Side-chain substitutions in a minibinder against an EthD domain-containing protein

The site on this EthD domain-containing protein from Alphaproteobacteria mixes nonpolar surface with charges of both signs. A binder has to cover the target's hydrophobic side chains, among them a proline, a phenylalanine and a leucine, while accommodating aspartates, glutamates and arginines that are costly to strip of water. All structures and outcomes described here are computed, and none comes from an experiment.

Target sequence: MKGATILFTEMSPDMDWEDDFNHWYDTHHILNRTRVDGFVSAQRYRDPDRPTYLAIYEIASEEVLDSVEYNKVRAQPNAQTAWMLSNVQNYSRYVGNEISDTRQDGVTDDVLDEAFVYAVFFSVPDDRAEEFNKWYDEEHSPMLLKCPEWKAVRRFEIFEGDPQPWTHLALHYLSDAEAALSSEAREAARDTDWRKKLSEEPWFQGSNHVYEIFGDRFLGQND

Starting minibinder, 87 residues: MFRTNRALARFLLESARAALASGRYDSAQMQKAIDILRELLADPDFEDGPGNRAVLRLIYAKALGGKISRRELLRRLEDAARRYDDR

Folding the sequences together gives this model.
């Protein structure tokens, strides 16, 4: 189940209390969010390269993040939550609105449960965003989706975030992480005139990470 | 941490060949990892970056077939990177 808005957040526990972190996250932290009206679902992931865990919250709209209920949850952490939040490393938090959703034929919202998500961030100047968005949606995503394991691309405009000034996020849903090294991905990354021209721009260099699904999706409460 | 994805890929290729020769792992899966790593190393445009680094680790982890935990693999790769940074 997907929302129009996402909250993308990373935390890196120390290995000494990683199991305690995951227990706290699964039994307390994530549930404090999914119980809020307008939180549709949440999925956790882990990074195979870093000791980092990711949670992506699917939210009905950005107004939910301004709600009294949500802000009350954030303002009143219990002692365990306060300790966890002050001791994790590499904390990041980005919120964005979906601007496109491109999929292979017949793919449904079950794609949000694919085994891997490949997250790509850019900091795009305001006056370049229109061309960047057209390139991504008209050329880049369709080329990637030729790879059978590259199931869907959801794109977001970031309106709030820390620590980096990212403006755009693409979530690529993959059934196999090797899709990121496929011939289709390599062709999309280097074999078009449009991409080559954009790659000359200094802002076109972004950041990317691959995450492996971690546990089952948490569903929001129906009132 | 390895300085480049090529350095990591070379180490993983060497490790996969040793693992295949040991007979302790699934030979078909380990050979698949070897073949992928060789193809990537032959590509002059193979890019650095944490996403590709993560994918390289997942390729090798899949060939290990769960016989080494994620934590232990991360630890071994960190230790190996320290040793190779002295070269």
């Amino acid at each position: 189940m997907k929302g129009a808005t996402i909250l993308f957040t990373e935390m890196s526990p120390d290995m000494d209390w990683e199991d305690d972190f995951n227990h706290w996250y699964d039994t307390h932290h994530i549930l404090n969010r999914t119980r809020v009206d307008g939180f549709v679902s949440a999925q956790r992931y882990r990074d195979p390269d870093r000791p980092t865990y990711l949670a992506i919250y699917e939210i009905a709209s950005e107004e939910v993040l301004d709600s009294v209920e949500y802000n009350k949850v954030r303002a009143q952490p219990n002692a365990q939550t306060a300790w966890m939040l002050s001791n994790v490393q590499n904390y990041s938090r980005y919120v964005g609105n979906e601007i496109s959703d491109t999929r292979q034929d017949g793919v449904t919202d079950d794609v949000l449960d694919e085994a891997f998500v490949y997250a790509v961030f850019f900091s795009v100047p305001d006056d370049r965003a229109e061309e960047f968005n057209k390139w991504y949606d008209e050329e880049h995503s369709p080329m990637l989706l030729k790879c059978p394991e590259w199931k869907a691309v959801r794109r977001f405009e970031i309106f709030e975030g820390d620590p980096q000034p990212w403006t755009h996020l693409a979530l690529h849903y993959l059934s196999d992480a090797e899709a990121a090294l496929s011939s289709e991905a390599r062709e999309a990354a280097r074999d078009t005139d449009w991409r080559k021209k954009l790659s000359e721009e200094p802002w076109f260099q972004g950041s990317n990470h691959v995450y492996e699904i971690f546990g089952d999706r948490f569903l929001g409460q129906n009132d | 941490m390895f300085r480049t994805n090529r350095a990591l890929a070379r180490f993983l290729l060497e490790s996969a060949r040793a693992a295949l020769a040991s007979g302790r792992y699934d030979s078909a899966q380990m050979q698949k990892a070897i073949d992928i790593l060789r193809e990537l190393l032959a590509d002059p445009d193979f890019e650095d970056g944490p996403g590709n680094r993560a994918v390289l680790r997942l390729i090798y982890a899949k060939a290990l077939g769960g016989k080494i935990s994620r934590r232990e693999l991360l630890r071994r790769l960190e230790d190996a990177a320290r040793r190779y940074d002295d070269r």

Each candidate makes one substitution in the binder and is compared with the incumbent, the best design so far. The first, I36R, replaces a helix 2 isoleucine that only grazes target E178. The calculation favors it, and it becomes the incumbent. R36 lies against E178 and forms a salt bridge with it, and binder V55 also meets E178, although binder D43 loses its salt bridge to target R190. A long, positive side chain probably suits this acidic neighbor better than a short hydrocarbon.

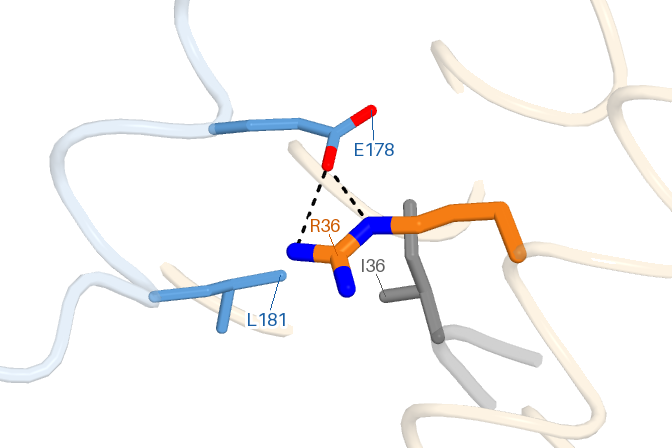
I36R beside target E178 and L181, with the old side chain in gray, the new one in orange and target residues in blue. Throughout, dashed lines are the polar contacts of just the one model drawn; the description keeps to bonds found in a majority of the models.

L58G removes a helix 3 side chain that rests on target P48 and F116. The predicted loss is large. No reliable bound arrangement emerges, so new contacts cannot be described. Glycine presumably leaves the nonpolar patch uncovered, and its flexibility may also weaken the helix.

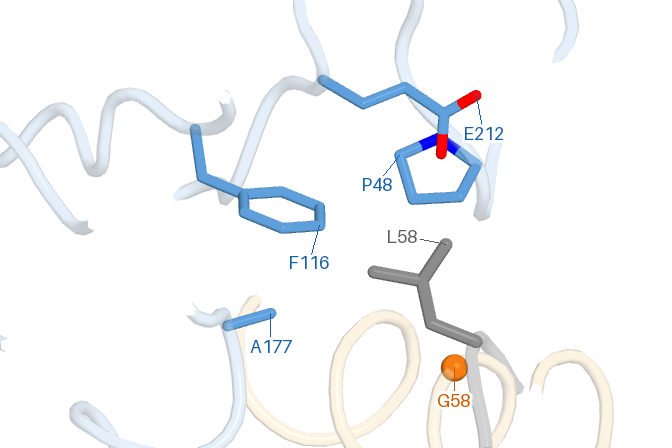
L58G with target P48, F116, A177 and E212.

Also in helix 3, R53Y exchanges an arginine lying against target D49 for tyrosine. This candidate is disfavored by the calculation. The ring hardly reaches D49 and binder P50 loses contact with target N208, although the backbone of binder A54 gains a hydrogen bond to D49. The likely cost is the removal of a flexible, positive group beside the aspartate.

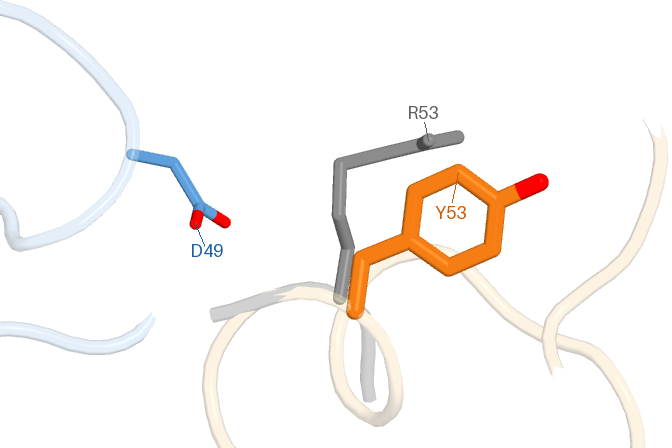
R53Y and target D49.

R53F puts phenylalanine in place of the same arginine next to target D49. The result is a predicted loss. Like tyrosine, it only brushes D49, and the same A54 hydrogen bond appears. The similarity suggests that a ring fits poorly here with or without a hydroxyl.

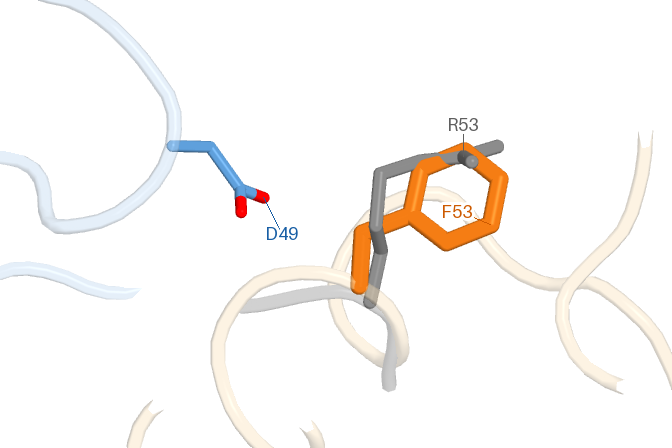
R53F and target D49.

D45N neutralizes a binder loop aspartate in marginal contact with target R186 and R190. The prediction is essentially unchanged, and the incumbent stays. N45 lies against R190 and hydrogen-bonds to it, which may compensate for the lost charge attraction.

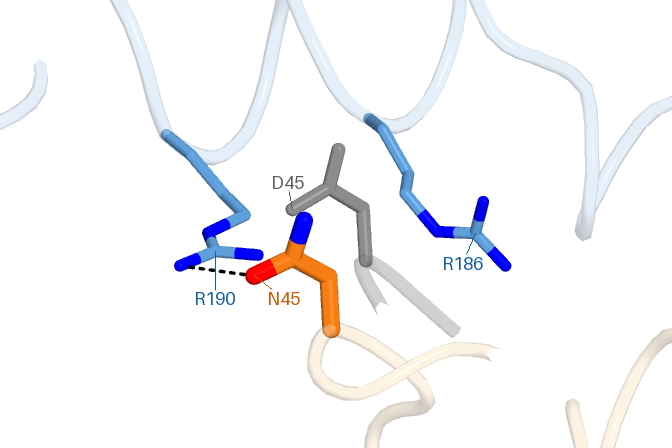
D45N near target R186 and R190.

At the start of helix 3, P50S replaces a proline that sits against target N208. The calculation shows no clear preference, so proline is kept. Serine hydrogen-bonds to N208, including its backbone, apparently trading packing for polar contacts of similar worth.

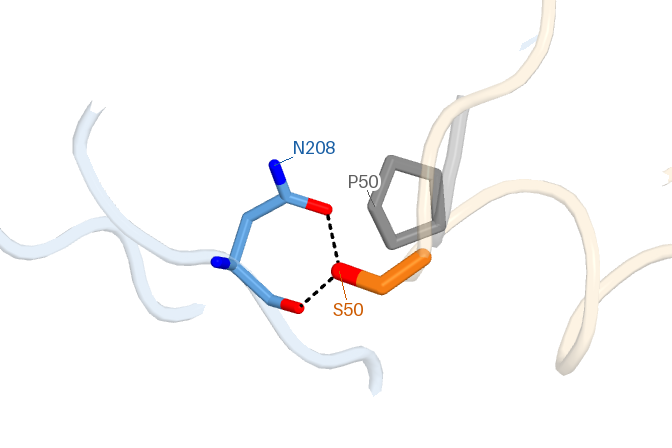
P50S beside target N208.

V55F enlarges a helix 3 valine nestled among target A177, E178 and L181. It is strongly disfavored by the calculation, which finds no dependable placement for the binder. The space that holds valine is probably too small for a phenyl ring.

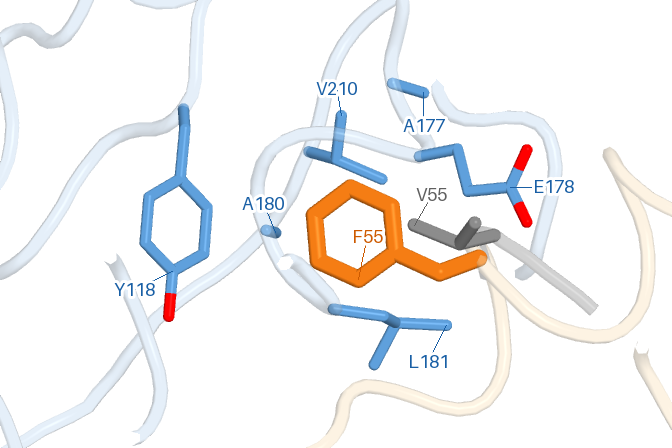
V55F among target Y118, A177, E178, A180, L181 and V210.

E47S shortens a binder loop glutamate that just reaches target R190. The predicted effect is neutral, and the substitution is not retained. Serine makes no persistent target contact, suggesting that the glutamate contributes little in this incumbent.

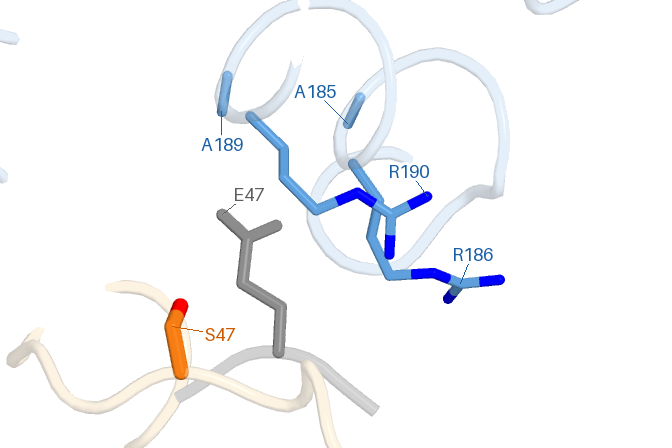
E47S with target A185, R186, A189 and R190.

In helix 4, R70M replaces an arginine that forms a salt bridge with target E18 and hydrogen bonds to the backbone of target D47 and R50, while lying against the like-charged target R46. A predicted loss follows. Methionine makes only glancing contact with target P48, and packing is also lost between binder P50 and target N208 and between binder R71 and target E18. The arginine's polar network seems to outweigh any repulsion from R46.

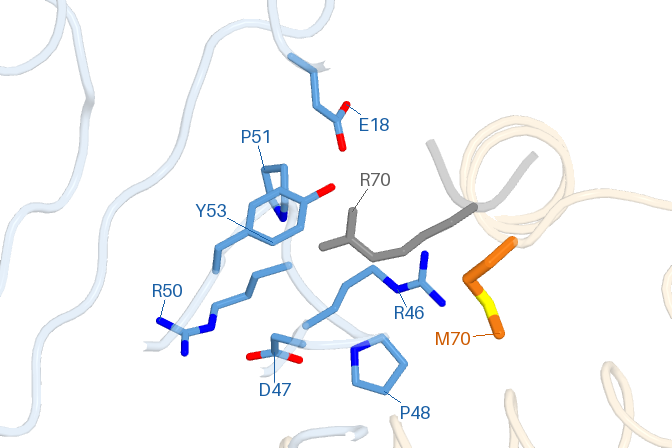
R70M with target E18, R46, D47, P48, R50, P51 and Y53.

A54M lengthens a helix 3 alanine that sits directly on target P48. This brings a large predicted loss, with no trustworthy model of the complex. The helix probably approaches the target loop so closely that there is room for little more than a methyl group.

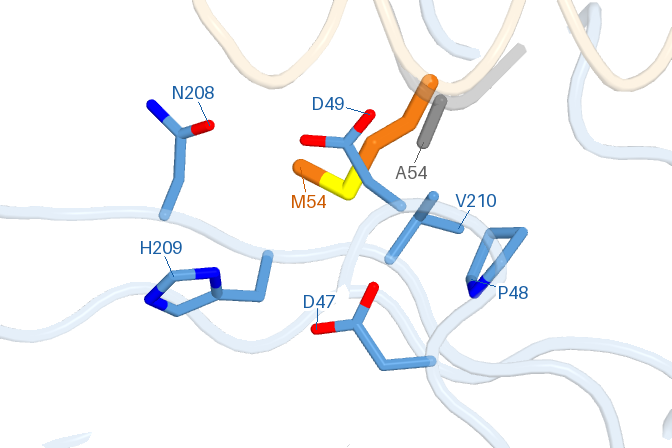
A54M with target D47, P48, D49, N208, H209 and V210.

I59F substitutes a ring for the helix 3 isoleucine resting on target E178. The calculation disfavors it. F59 still lies against E178, and the only contact lost is that of binder P50 with target N208. That contact also disappears in the neutral D45N candidate, so the contacts do not explain this result.

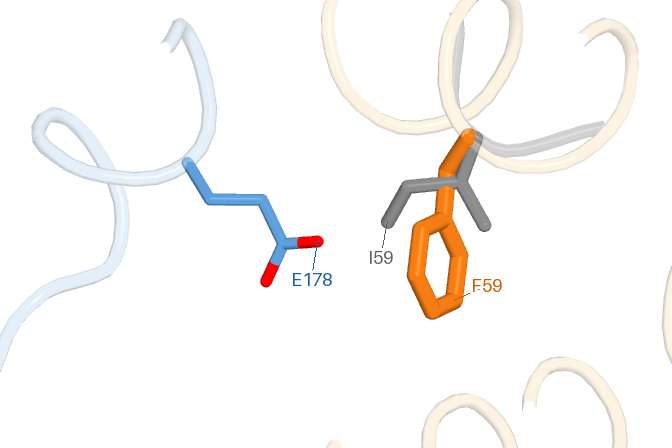
I59F beside target E178.

G49S adds a side chain to a binder loop glycine that precedes helix 3 and has no lasting target contact. It yields a predicted gain and joins I36R in the incumbent. The serine itself only skims target N208. Nearby, binder F46 settles on target L181 and binder P50 shifts from target N208 to H209, while binder R71 loses its packing against target E18. The benefit may be indirect, with a less flexible residue helping to position the loop.

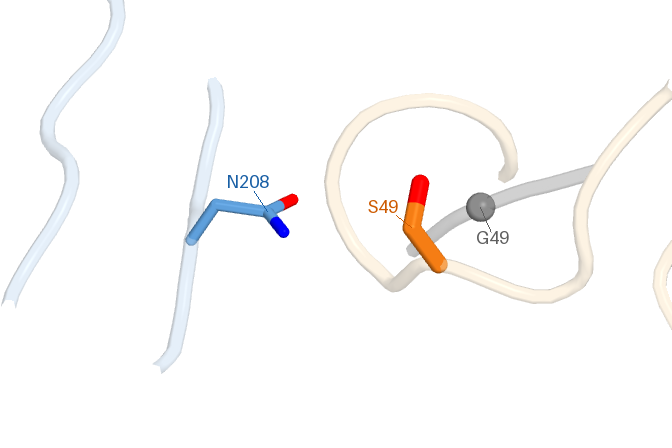
G49S near target N208.

R71K changes a helix 4 arginine that touches target M15 and forms salt bridges with target E18 and D19. The candidate comes out about level with the incumbent, which is retained. Lysine keeps the M15 contact and adds a hydrogen bond to its backbone, but the salt bridges vanish, as does the contact of binder P50 with target H209. Those bridges may be worth little, or the new bond and the retained charge may offset them.

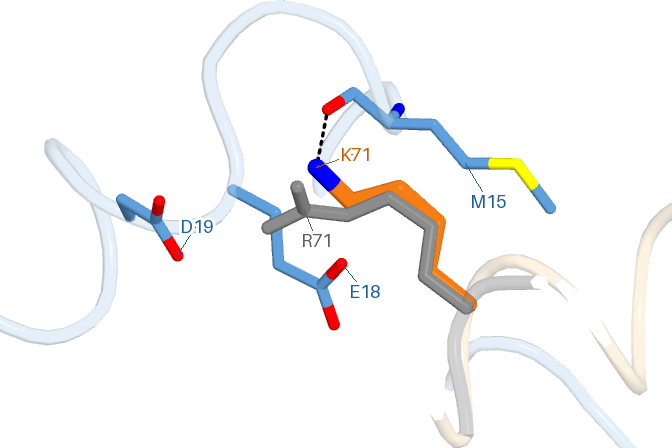
R71K with target M15, E18 and D19.

F46K places a charge where the binder's loop phenylalanine now meets target L181. Neither a gain nor a loss is predicted, and phenylalanine stays. Lysine finds no stable partner, and binder D45 and P50 lose their packing on target R190 and H209, while binder S49 gains a hydrogen bond to target N208. The loop appears able to exchange contacts at little cost.

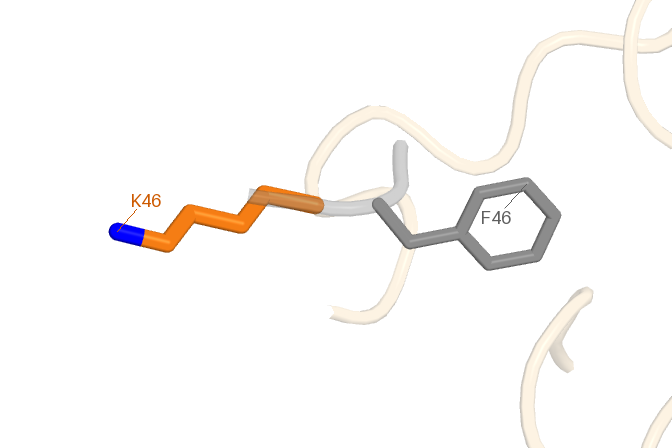
F46K, with the old binder laid onto the new pose and no target residue close enough to be drawn.

N52V swaps a helix 3 asparagine lying against target L181 for a nonpolar residue. The calculation is indifferent, and the incumbent stands. Valine also touches L181, but binder F46 no longer does, so one hydrophobic contact may simply replace another.

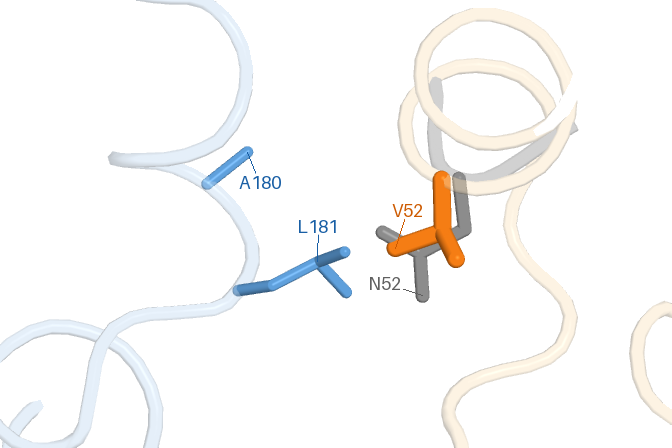
N52V with target A180 and L181.

R53K alters the binder arginine that, in this incumbent, both lies against target D49 and forms a salt bridge with it. Lysine is disfavored by the calculation. It keeps both interactions, so the contacts offer no explanation. Taken with the two aromatic variants, this suggests that arginine's reach or its flat guanidinium group matters beyond charge alone.

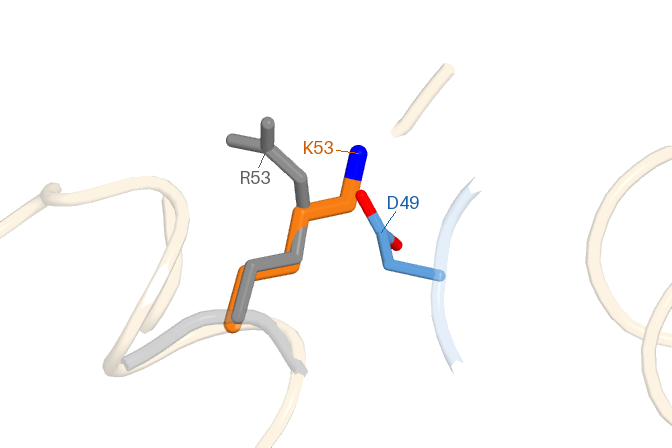
R53K and target D49.

One helical turn along, R57V replaces an arginine that engages target D49 through packing, a salt bridge and a hydrogen bond to its backbone. The outcome is a predicted gain, and the substitution is carried forward. Valine gives up the polar interactions and rests on both target P48 and D49. A compact nonpolar group plausibly covers the proline better, while binder R53 still supplies a countercharge for D49.

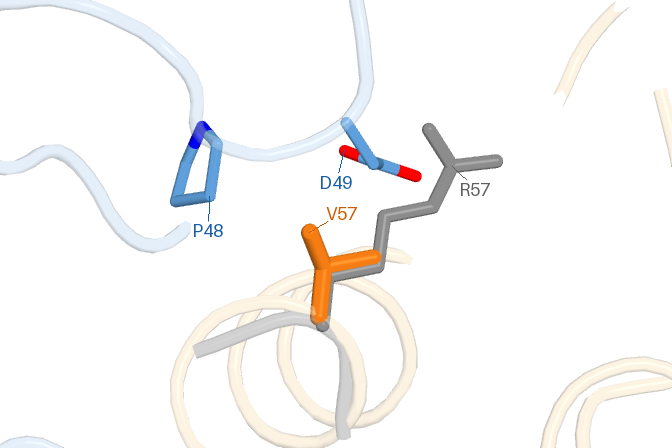
R57V with target P48 and D49.

S27P changes a helix 2 serine that has no sustained contact with the target. The prediction hardly moves, and serine is kept. Proline likewise makes no steady contact, and its position near the start of the helix may explain why it is tolerated.

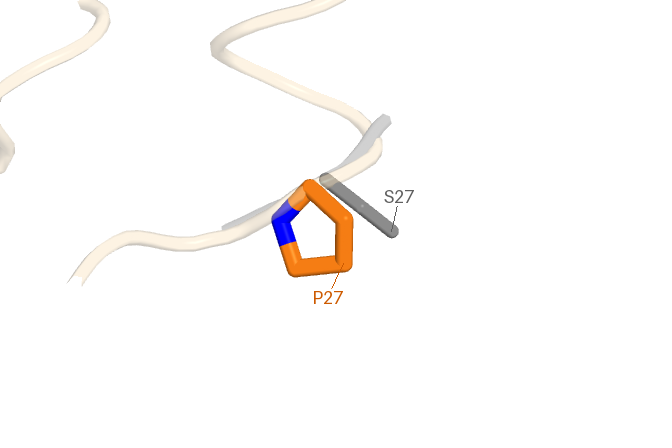
S27P, with no target residue close enough to be drawn.

The best design in the series carries I36R, G49S and R57V. The calculation favors it over the starting design by a large margin and models its interface with confidence.

Final sequence: MFRTNRALARFLLESARAALASGRYDSAQMQKAIDRLRELLADPDFEDSPGNRAVLVLIYAKALGGKISRRELLRRLEDAARRYDDR

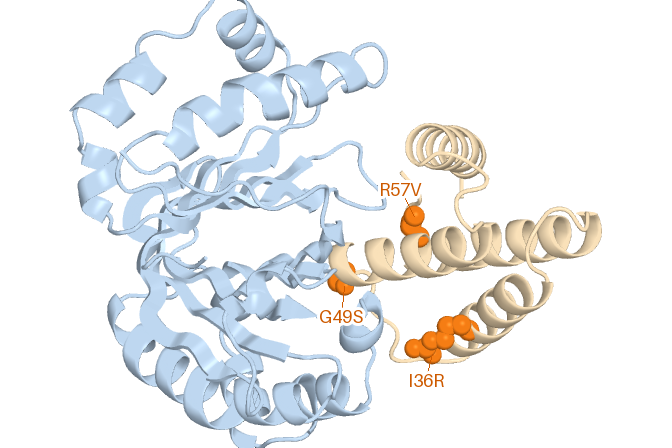
The final complex, with the target in pale blue, the binder in pale orange and the side chains from I36R, G49S and R57V as orange spheres.

The predictions favor a binder whose helix 3 presents a closely fitted nonpolar face: alanine at 54 on target P48, valine at 55 among target A177, E178 and L181, valine at 57 over target P48 and D49, leucine at 58 on target P48 and F116, and isoleucine at 59 against target E178. Around this face they favor arginine at binder positions 36, 53 and 70, paired respectively with target E178, D49 and E18, with R70 also bonding to the backbone of the target loop. Serine is preferred to glycine at binder position 49, whereas positions 27, 45, 46, 47, 50, 52 and 71 each tolerate the one alternative tried.

The largest predicted losses come from adding bulk at binder positions 54 or 55 and from removing the side chain at 58. Aromatic rings at 53 or 59, lysine at 53 and methionine at 70 are also disfavored. A salt bridge alone is a poor guide to what the calculation prefers, since of two binder arginines paired with target D49, the one at 53 outperforms every replacement tried and the one at 57 is bettered by valine.